The starting design is a 65-residue helical minibinder that rests its third and fourth helices against a putative bacterial pre-16S rRNA nuclease.

Target sequence: MKYLGIDWGEKRIGLALADSETKLATPFKTAGSVEEVARIVASERIDLVVLGKPISITNYQLPITNEKYNKFIVDLKSKIKARLEMVDERLSSQAADALVGHKKIKSSRDEIAAMIILQSYLDARNL

Starting binder sequence: ESEDERFDREFEEQFPPEVKKEMAKLLGLKSEKKIKEYFKRLRKSMKRQGYGREYMERLRGYFIN

Structure prediction before any mutation:
Amino acid sequence: MKYLGIDWGEKRIGLALADSETKLATPFKTAGSVEEVARIVASERIDLVVLGKPISITNYQLPITNEKYNKFIVDLKSKIKARLEMVDERLSSQAADALVGHKKIKSSRDEIAAMIILQSYLDARNL
Amino acid sequence: ESEDERFDREFEEQFPPEVKKEMAKLLGLKSEKKIKEYFKRLRKSMKRQGYGREYMERLRGYFIN
Repeated sequence: MKYLGIDWGEKRIGLALADSETKLATPFKTAGSVEEVARIVASERIDLVVLGKPISITNYQLPITNEKYNKFIVDLKSKIKARLEMVDERLSSQAADALVGHKKIKSSRDEIAAMIILQSYLDARNL
Repeated sequence: ESEDERFDREFEEQFPPEVKKEMAKLLGLKSEKKIKEYFKRLRKSMKRQGYGREYMERLRGYFIN
């Protein structure tokens, strides 16, 4: 079974991969569109997509962002056969911020956040 | 040299002890046992996914400049 973790953003979508044998999430790449994510789901033969729910969406602080996030979900579901699960990334965002604070390269934050989202999902479910 | 031997050599070149220690700090791995287990799982994951040196360099780059 293969997993894709997603840290969604309007312009940058962080991606991470894991498999059921190792259950180890690793950063993968940053995508720019739902179409690119859908191609990756197909080419990497992903069975389950784990999508983080941004803190701003969880708190409904940015209605336009909430609409774009929901559109992303609808569009992605229409383009993939893999299952899609959403998770609260509140704790994952805290862990990502702590990790990025130790790292000097900011451009890798999206993939690291996706890795933490996916790893937290796998650890919580003993997968 | 077999493909497995080439992979293992390249893995050790990209993740020498100093790189492993730095990555372990950033990942919050606090014991030698946990560090060893992490890199054992990482090696297995990369082999299963068919990832080679280019991926190793990119992965290292997330943690080490």

Binder helix 3 follows the target loop running from E21 to L24, covering its leucine with Y38, R41 and L42 and forming salt bridges through K44 and R48. Binder helix 4 meets the target strand from T26 to F28, where Y55 and R58 make hydrogen bonds, and reaches a target helix around I112 with Y62 and F63. All structures and binding effects described here are computed estimates that experiments would have to confirm. Each mutant is built on the best design so far, called the baseline, and compared with it.

The first mutant, K34E, reverses the charge of a helix 3 lysine that has no lasting contact with the target. Against the baseline, it is predicted to tie on binding. The glutamate finds no partner either, which probably explains the indifference, and K34 stays.

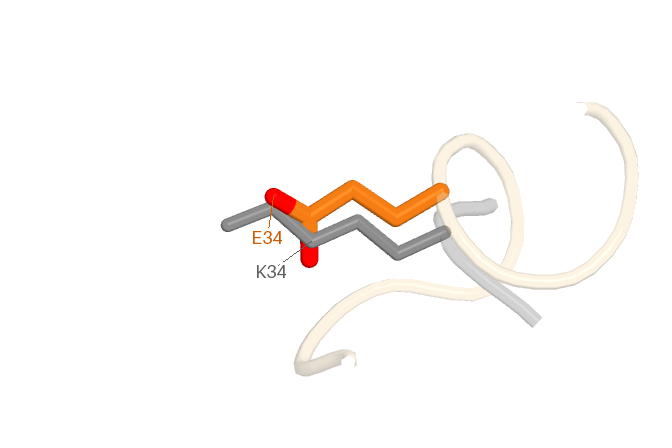
K34E is shown with the old side chain in gray and the new one in orange; target residues, blue in the close-ups, are too distant to appear here. Each close-up shows one of several predicted models, with close polar atoms joined by dashes; the text follows the consensus of the predictions, so the two can differ.

E37D shortens an acidic side chain on the same helix, again one that does not engage the target. Predicted affinity stays about the same. The aspartate keeps the charge and remains out of contact, so the target presumably meets much the same surface. The substitution is not adopted.

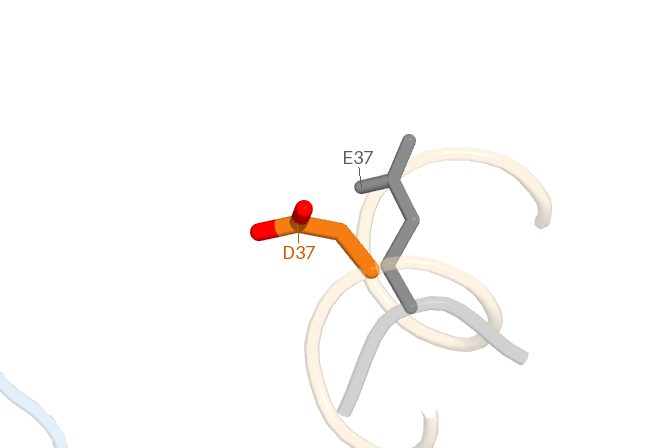
E37D is shown with no target residue near enough to draw.

R58T replaces the helix 4 arginine that hydrogen-bonds to the backbone of target F28. In silico, this should lower affinity sharply. The mutant cannot be placed reliably on the target, so its contacts are unknown. A short, branched threonine probably cannot span the distance that arginine covers, and R58 is kept.

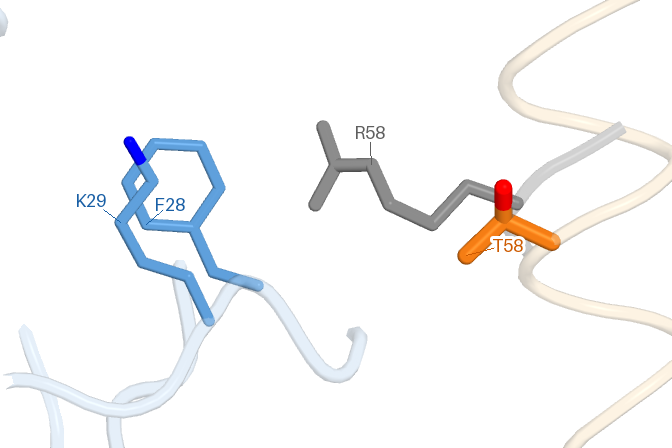
R58T is shown beside target F28 and K29.

L26E puts a charge on helix 2, in place of a leucine that only grazes target L99 and H102. The prediction is a probable impairment of binding, and no dependable bound arrangement emerges. Even a marginal contact may leave a side chain partly shielded from water, which suits leucine better than glutamate. L26 remains.

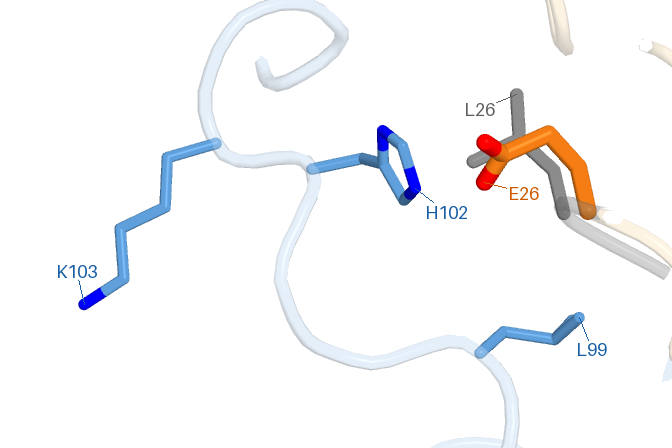
L26E is shown with target L99, H102 and K103.

L27S exchanges the neighboring leucine, in light contact with target L99 and M115, for a small polar residue. Against the baseline, it is expected to lose heavily on binding, and its position on the target becomes uncertain. So faint a contact hardly explains so large a loss; the leucine may also help hold the binder's helices together. It is retained.

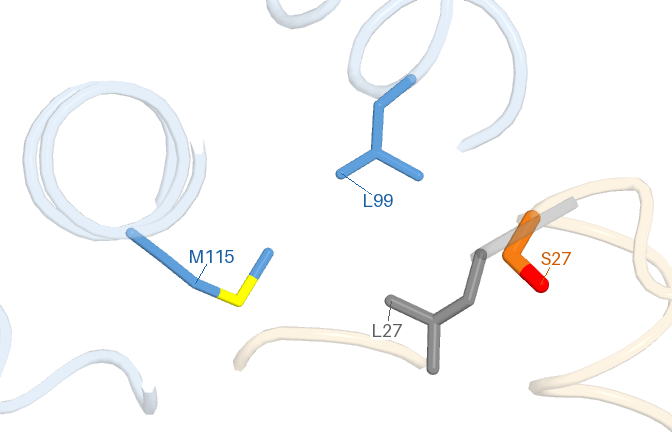
The L27S mutant is laid onto the baseline's pose, with target L99 and M115 drawn.

R41Y alters a helix 3 arginine that hydrogen-bonds to the backbone of target T22 and K23 while lying against L24. Predicted affinity goes down steeply, with no well-defined complex. Tyrosine could in principle cover a leucine, but its single hydroxyl on a rigid ring is probably a poor replacement for several hydrogen-bond donors on a flexible arm. R41 stays.

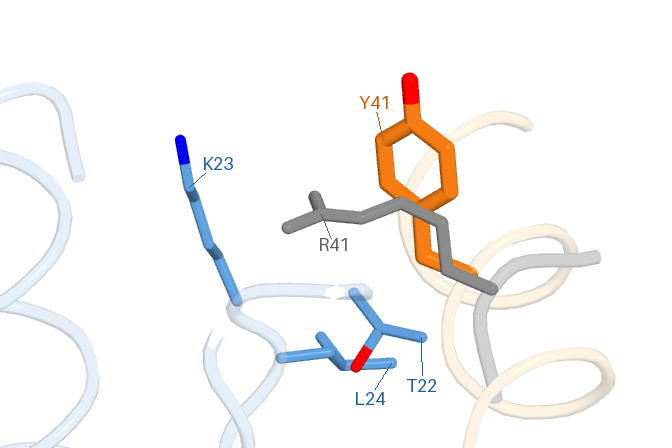
R41Y is shown against target T22, K23 and L24.

Y38W enlarges another helix 3 side chain that rests on target L24. By calculation, it should lower affinity, and where the mutant sits is unclear. Aromatic character alone seems insufficient here, perhaps because the space around the target leucine fits the size and shape of tyrosine. The baseline is unchanged.

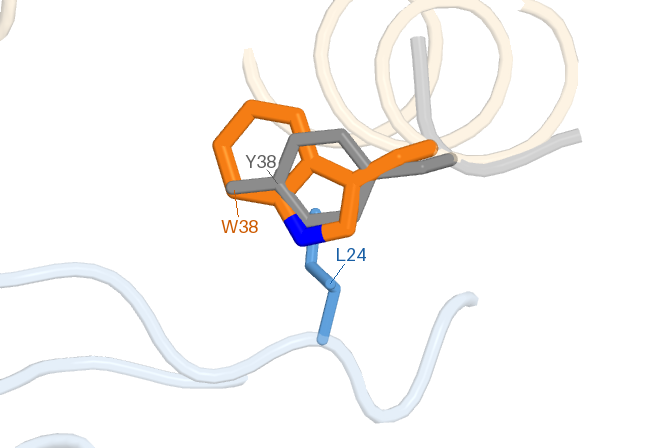
Y38W is shown next to target L24.

K44R swaps one positive residue for another where the binder's lysine lies along target E21 and T22 and forms a salt bridge with E21. The modelled effect is a probable weakening of binding. No trustworthy placement shows what the arginine does, but since the charge is preserved, its longer reach or broader tip is a plausible cause. K44 is kept.

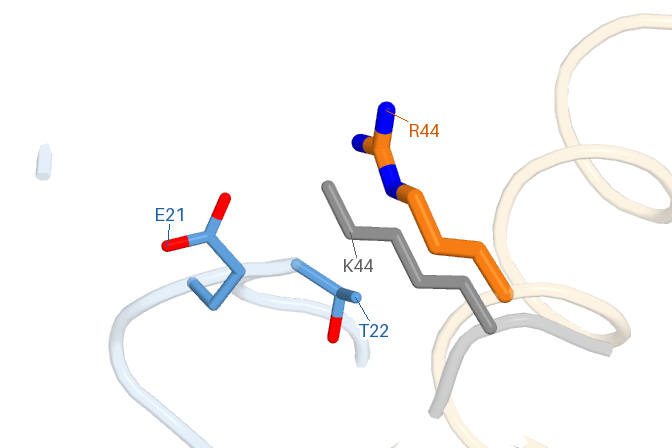
K44R is shown with target E21 and T22.

Y55F removes the hydroxyl from a helix 4 tyrosine that hydrogen-bonds to target T26 and to the backbone of P27. Against the baseline, it is predicted to lose on binding, and the complex is no longer well determined. Phenylalanine keeps the ring but cannot make those side-chain bonds, which suggests that the hydroxyl helps locate the helix on the target strand. Y55 remains.

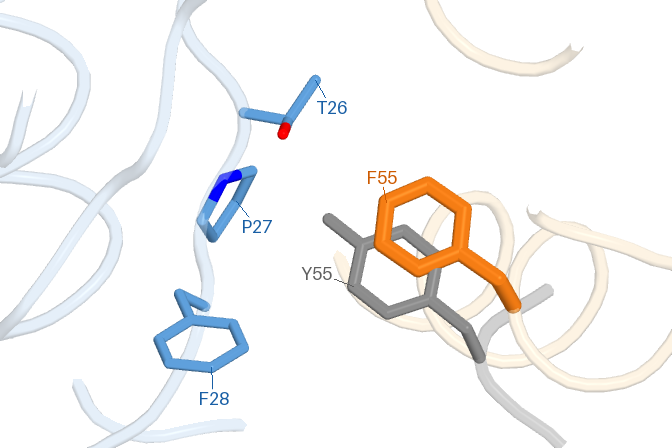
Y55F is shown beside target T26, P27 and F28.

The next mutant combines K36E, R48L and Q49F, all on helix 3. In the baseline, K36 has no stable target contact, R48 forms a salt bridge with target D19 and leans on E21, and Q49 just brushes target K2, L17 and D19. Predicted affinity for the triple mutant goes up.

Binder E36 remains out of contact, and L48 gives up the salt bridge while still resting on target E21. Binder F49 settles against target K2, L17, A18 and D19. A broad ring covering the nonpolar parts of these strand residues could outweigh an exposed ion pair, although no substitution is tested alone and none can take the credit. All three enter the baseline.

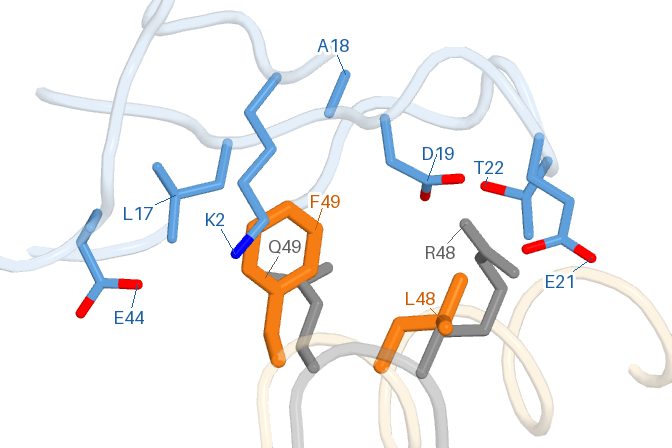
Q49F and R48L are shown among target K2, L17, A18, D19, E21, T22 and E44.

Y62W enlarges a helix 4 tyrosine that, in this baseline, contacts target P27, E111 and I112 and hydrogen-bonds to E111. In silico, it should not appreciably alter affinity. The tryptophan keeps those neighbors and adds target F28 but loses the hydrogen bond, while binder F63 gains contact with target M115. Extra packing may roughly offset the lost polar interaction, and Y62 stays.

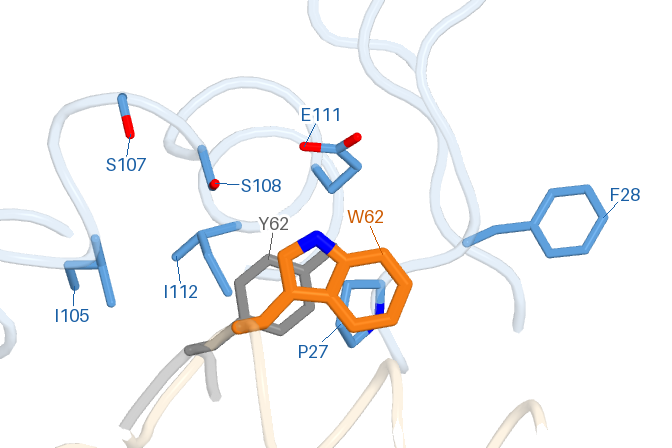
Y62W is shown with target P27, F28, I105, S107, S108, E111 and I112.

Y62R puts a flexible, positive side chain in place of the same ring between target P27, E111 and I112. The computed result is a probable severe impairment, with no reliable bound position. Although arginine might pair with target E111, the two mutants at this position together suggest that the site depends more on a broad aromatic surface. The tyrosine is again retained.

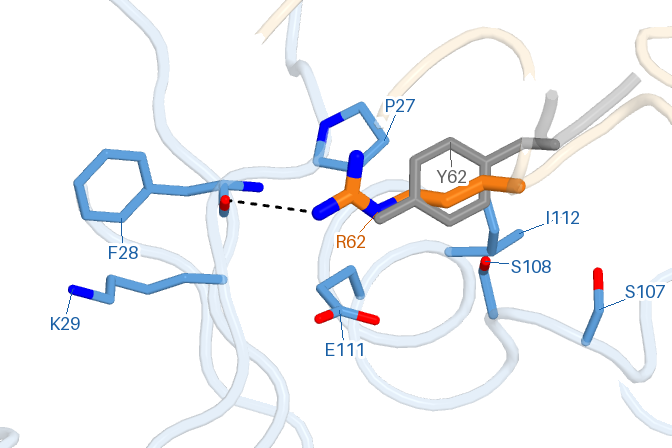
Y62R is shown with target P27, F28, K29, S107, S108, E111 and I112.

N65A trims the binder's terminal asparagine, which only skims target K103 and I105. Against the baseline, a tie on binding is expected. Alanine makes no persistent contact, so the original touch at the chain's end probably contributes little. The substitution is not carried forward.

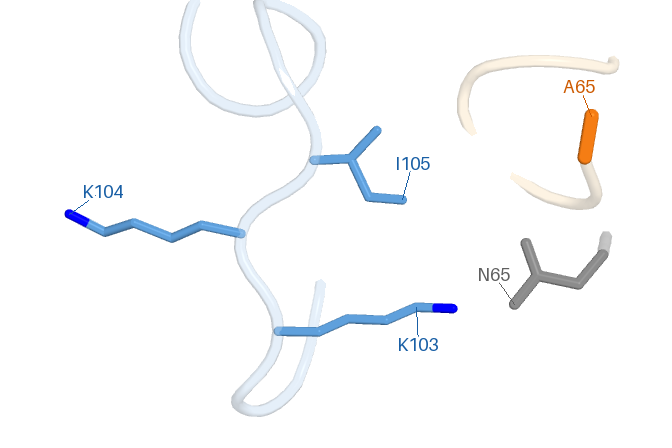
N65A is shown near target K103, K104 and I105.

M46I introduces a branched side chain in place of a helix 3 methionine that has no steady partner on the target. Predicted affinity rises. The isoleucine does not engage the target either, but binder Y51 gains a hydrogen bond to target E44. Direct contacts at position 46 cannot explain the result; altered packing within the binder may reposition the nearby loop. M46I joins the baseline.

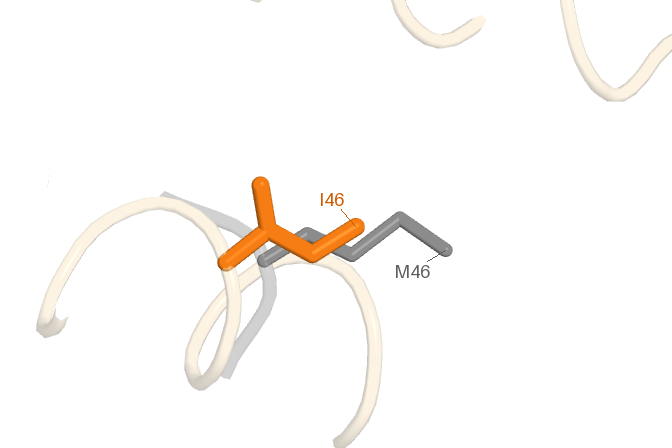
M46I is shown with no target residue close enough to appear.

I64V removes a carbon from a helix 4 isoleucine that makes no sustained target contact. By calculation, it should leave affinity about where it is. Valine also stays clear of the target and, being similarly branched and nonpolar, probably serves the binder equally well. I64 is kept.

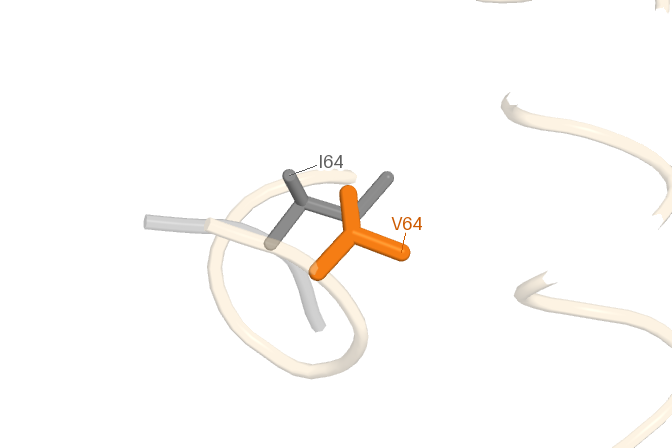
I64V is shown without target residues, none being within drawing range.

Y38E returns to the tyrosine lying on target L24 and replaces it with an acid. The prediction is a probable large loss of binding. The glutamate makes only glancing contact with that leucine, and a carboxylate offers little to a nonpolar surface. Together with Y38W, this suggests that the position needs a ring of suitable size, and Y38 remains.

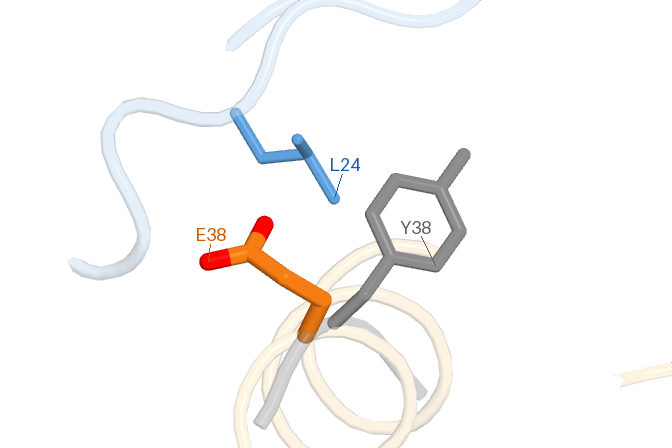
Y38E is shown beside target L24.

Y51L changes the tyrosine in the loop between binder helices 3 and 4, which contacts target L17, F28 and E44 and hydrogen-bonds to E44. Against the baseline, it is predicted to win on binding. Leucine keeps only the contact with target F28, and binder Y55 now also lies against that ring. The smaller residue may let the two close around F28 more snugly, and the lost hydrogen bond is apparently dispensable. Y51L is carried forward.

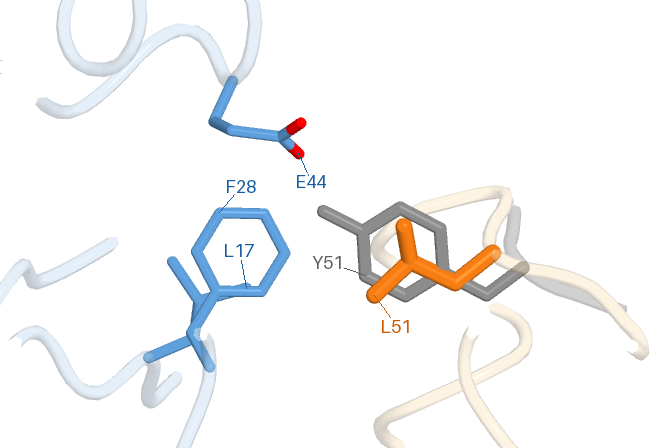
Y51L is shown with target L17, F28 and E44.

L42Y places a larger, aromatic residue where a helix 3 leucine meets target L24. Predicted affinity falls sharply. The tyrosine still touches target L24 and also reaches T26, so the contacts alone do not account for the loss. Its bulk may crowd a closely fitted region, or its hydroxyl may be buried without a partner. L42 stays.

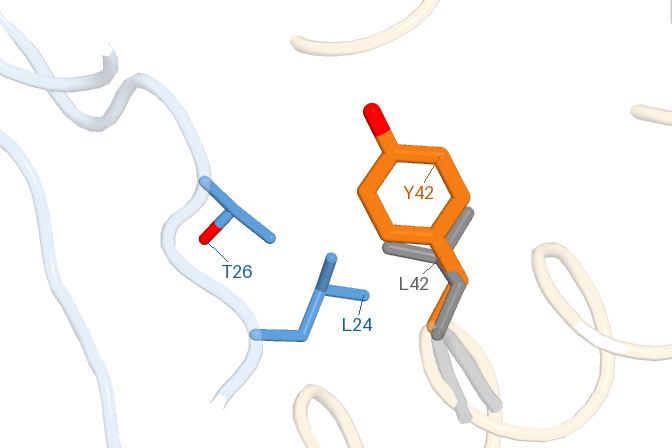
L42Y is shown against target L24 and T26.

The best design overall carries K36E, M46I, R48L, Q49F and Y51L, and is predicted to bind far better than the starting design.

Final binder sequence: ESEDERFDREFEEQFPPEVKKEMAKLLGLKSEKKIEEYFKRLRKSIKLFGLGREYMERLRGYFIN

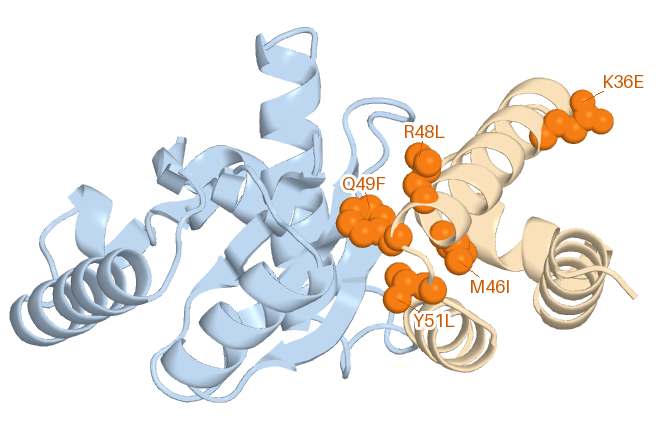
The whole final complex is shown with the target in pale blue, the binder in pale orange and the side chains that differ from the start as orange spheres.

Along the target loop from E21 to L24, the predictions favor a close match of shape and hydrogen bonding. The binder does best with tyrosine at 38 and leucine at 42 against target L24, arginine at 41 to reach the loop's backbone, and lysine at 44 to pair with target E21. On the neighboring target strands, they favor binder F49 together with L48, a pair tested only alongside E36. Isoleucine is preferred to methionine at binder position 46, apparently for indirect reasons.

Around target T26 to F28, the predictions favor binder side chains that can bond to the strand's backbone, namely tyrosine at 55 and arginine at 58, with a compact nonpolar leucine at 51. Binder position 62 accepts either tyrosine or tryptophan between target P27 and the helix bearing E111. Binder S45, L59 and F63 add packing and binder E22 pairs with target K104, though no mutant tests these positions.

The changes to avoid, as modelled, are polar replacements for the binder's lightly contacting leucines at 26 and 27, charges in place of its rings at 38 and 62, extra bulk at 38, 42 or 44, and loss of the groups that bond to the target's backbone. The substitutions tried at binder positions 34, 37, 64 and 65 make little predicted difference.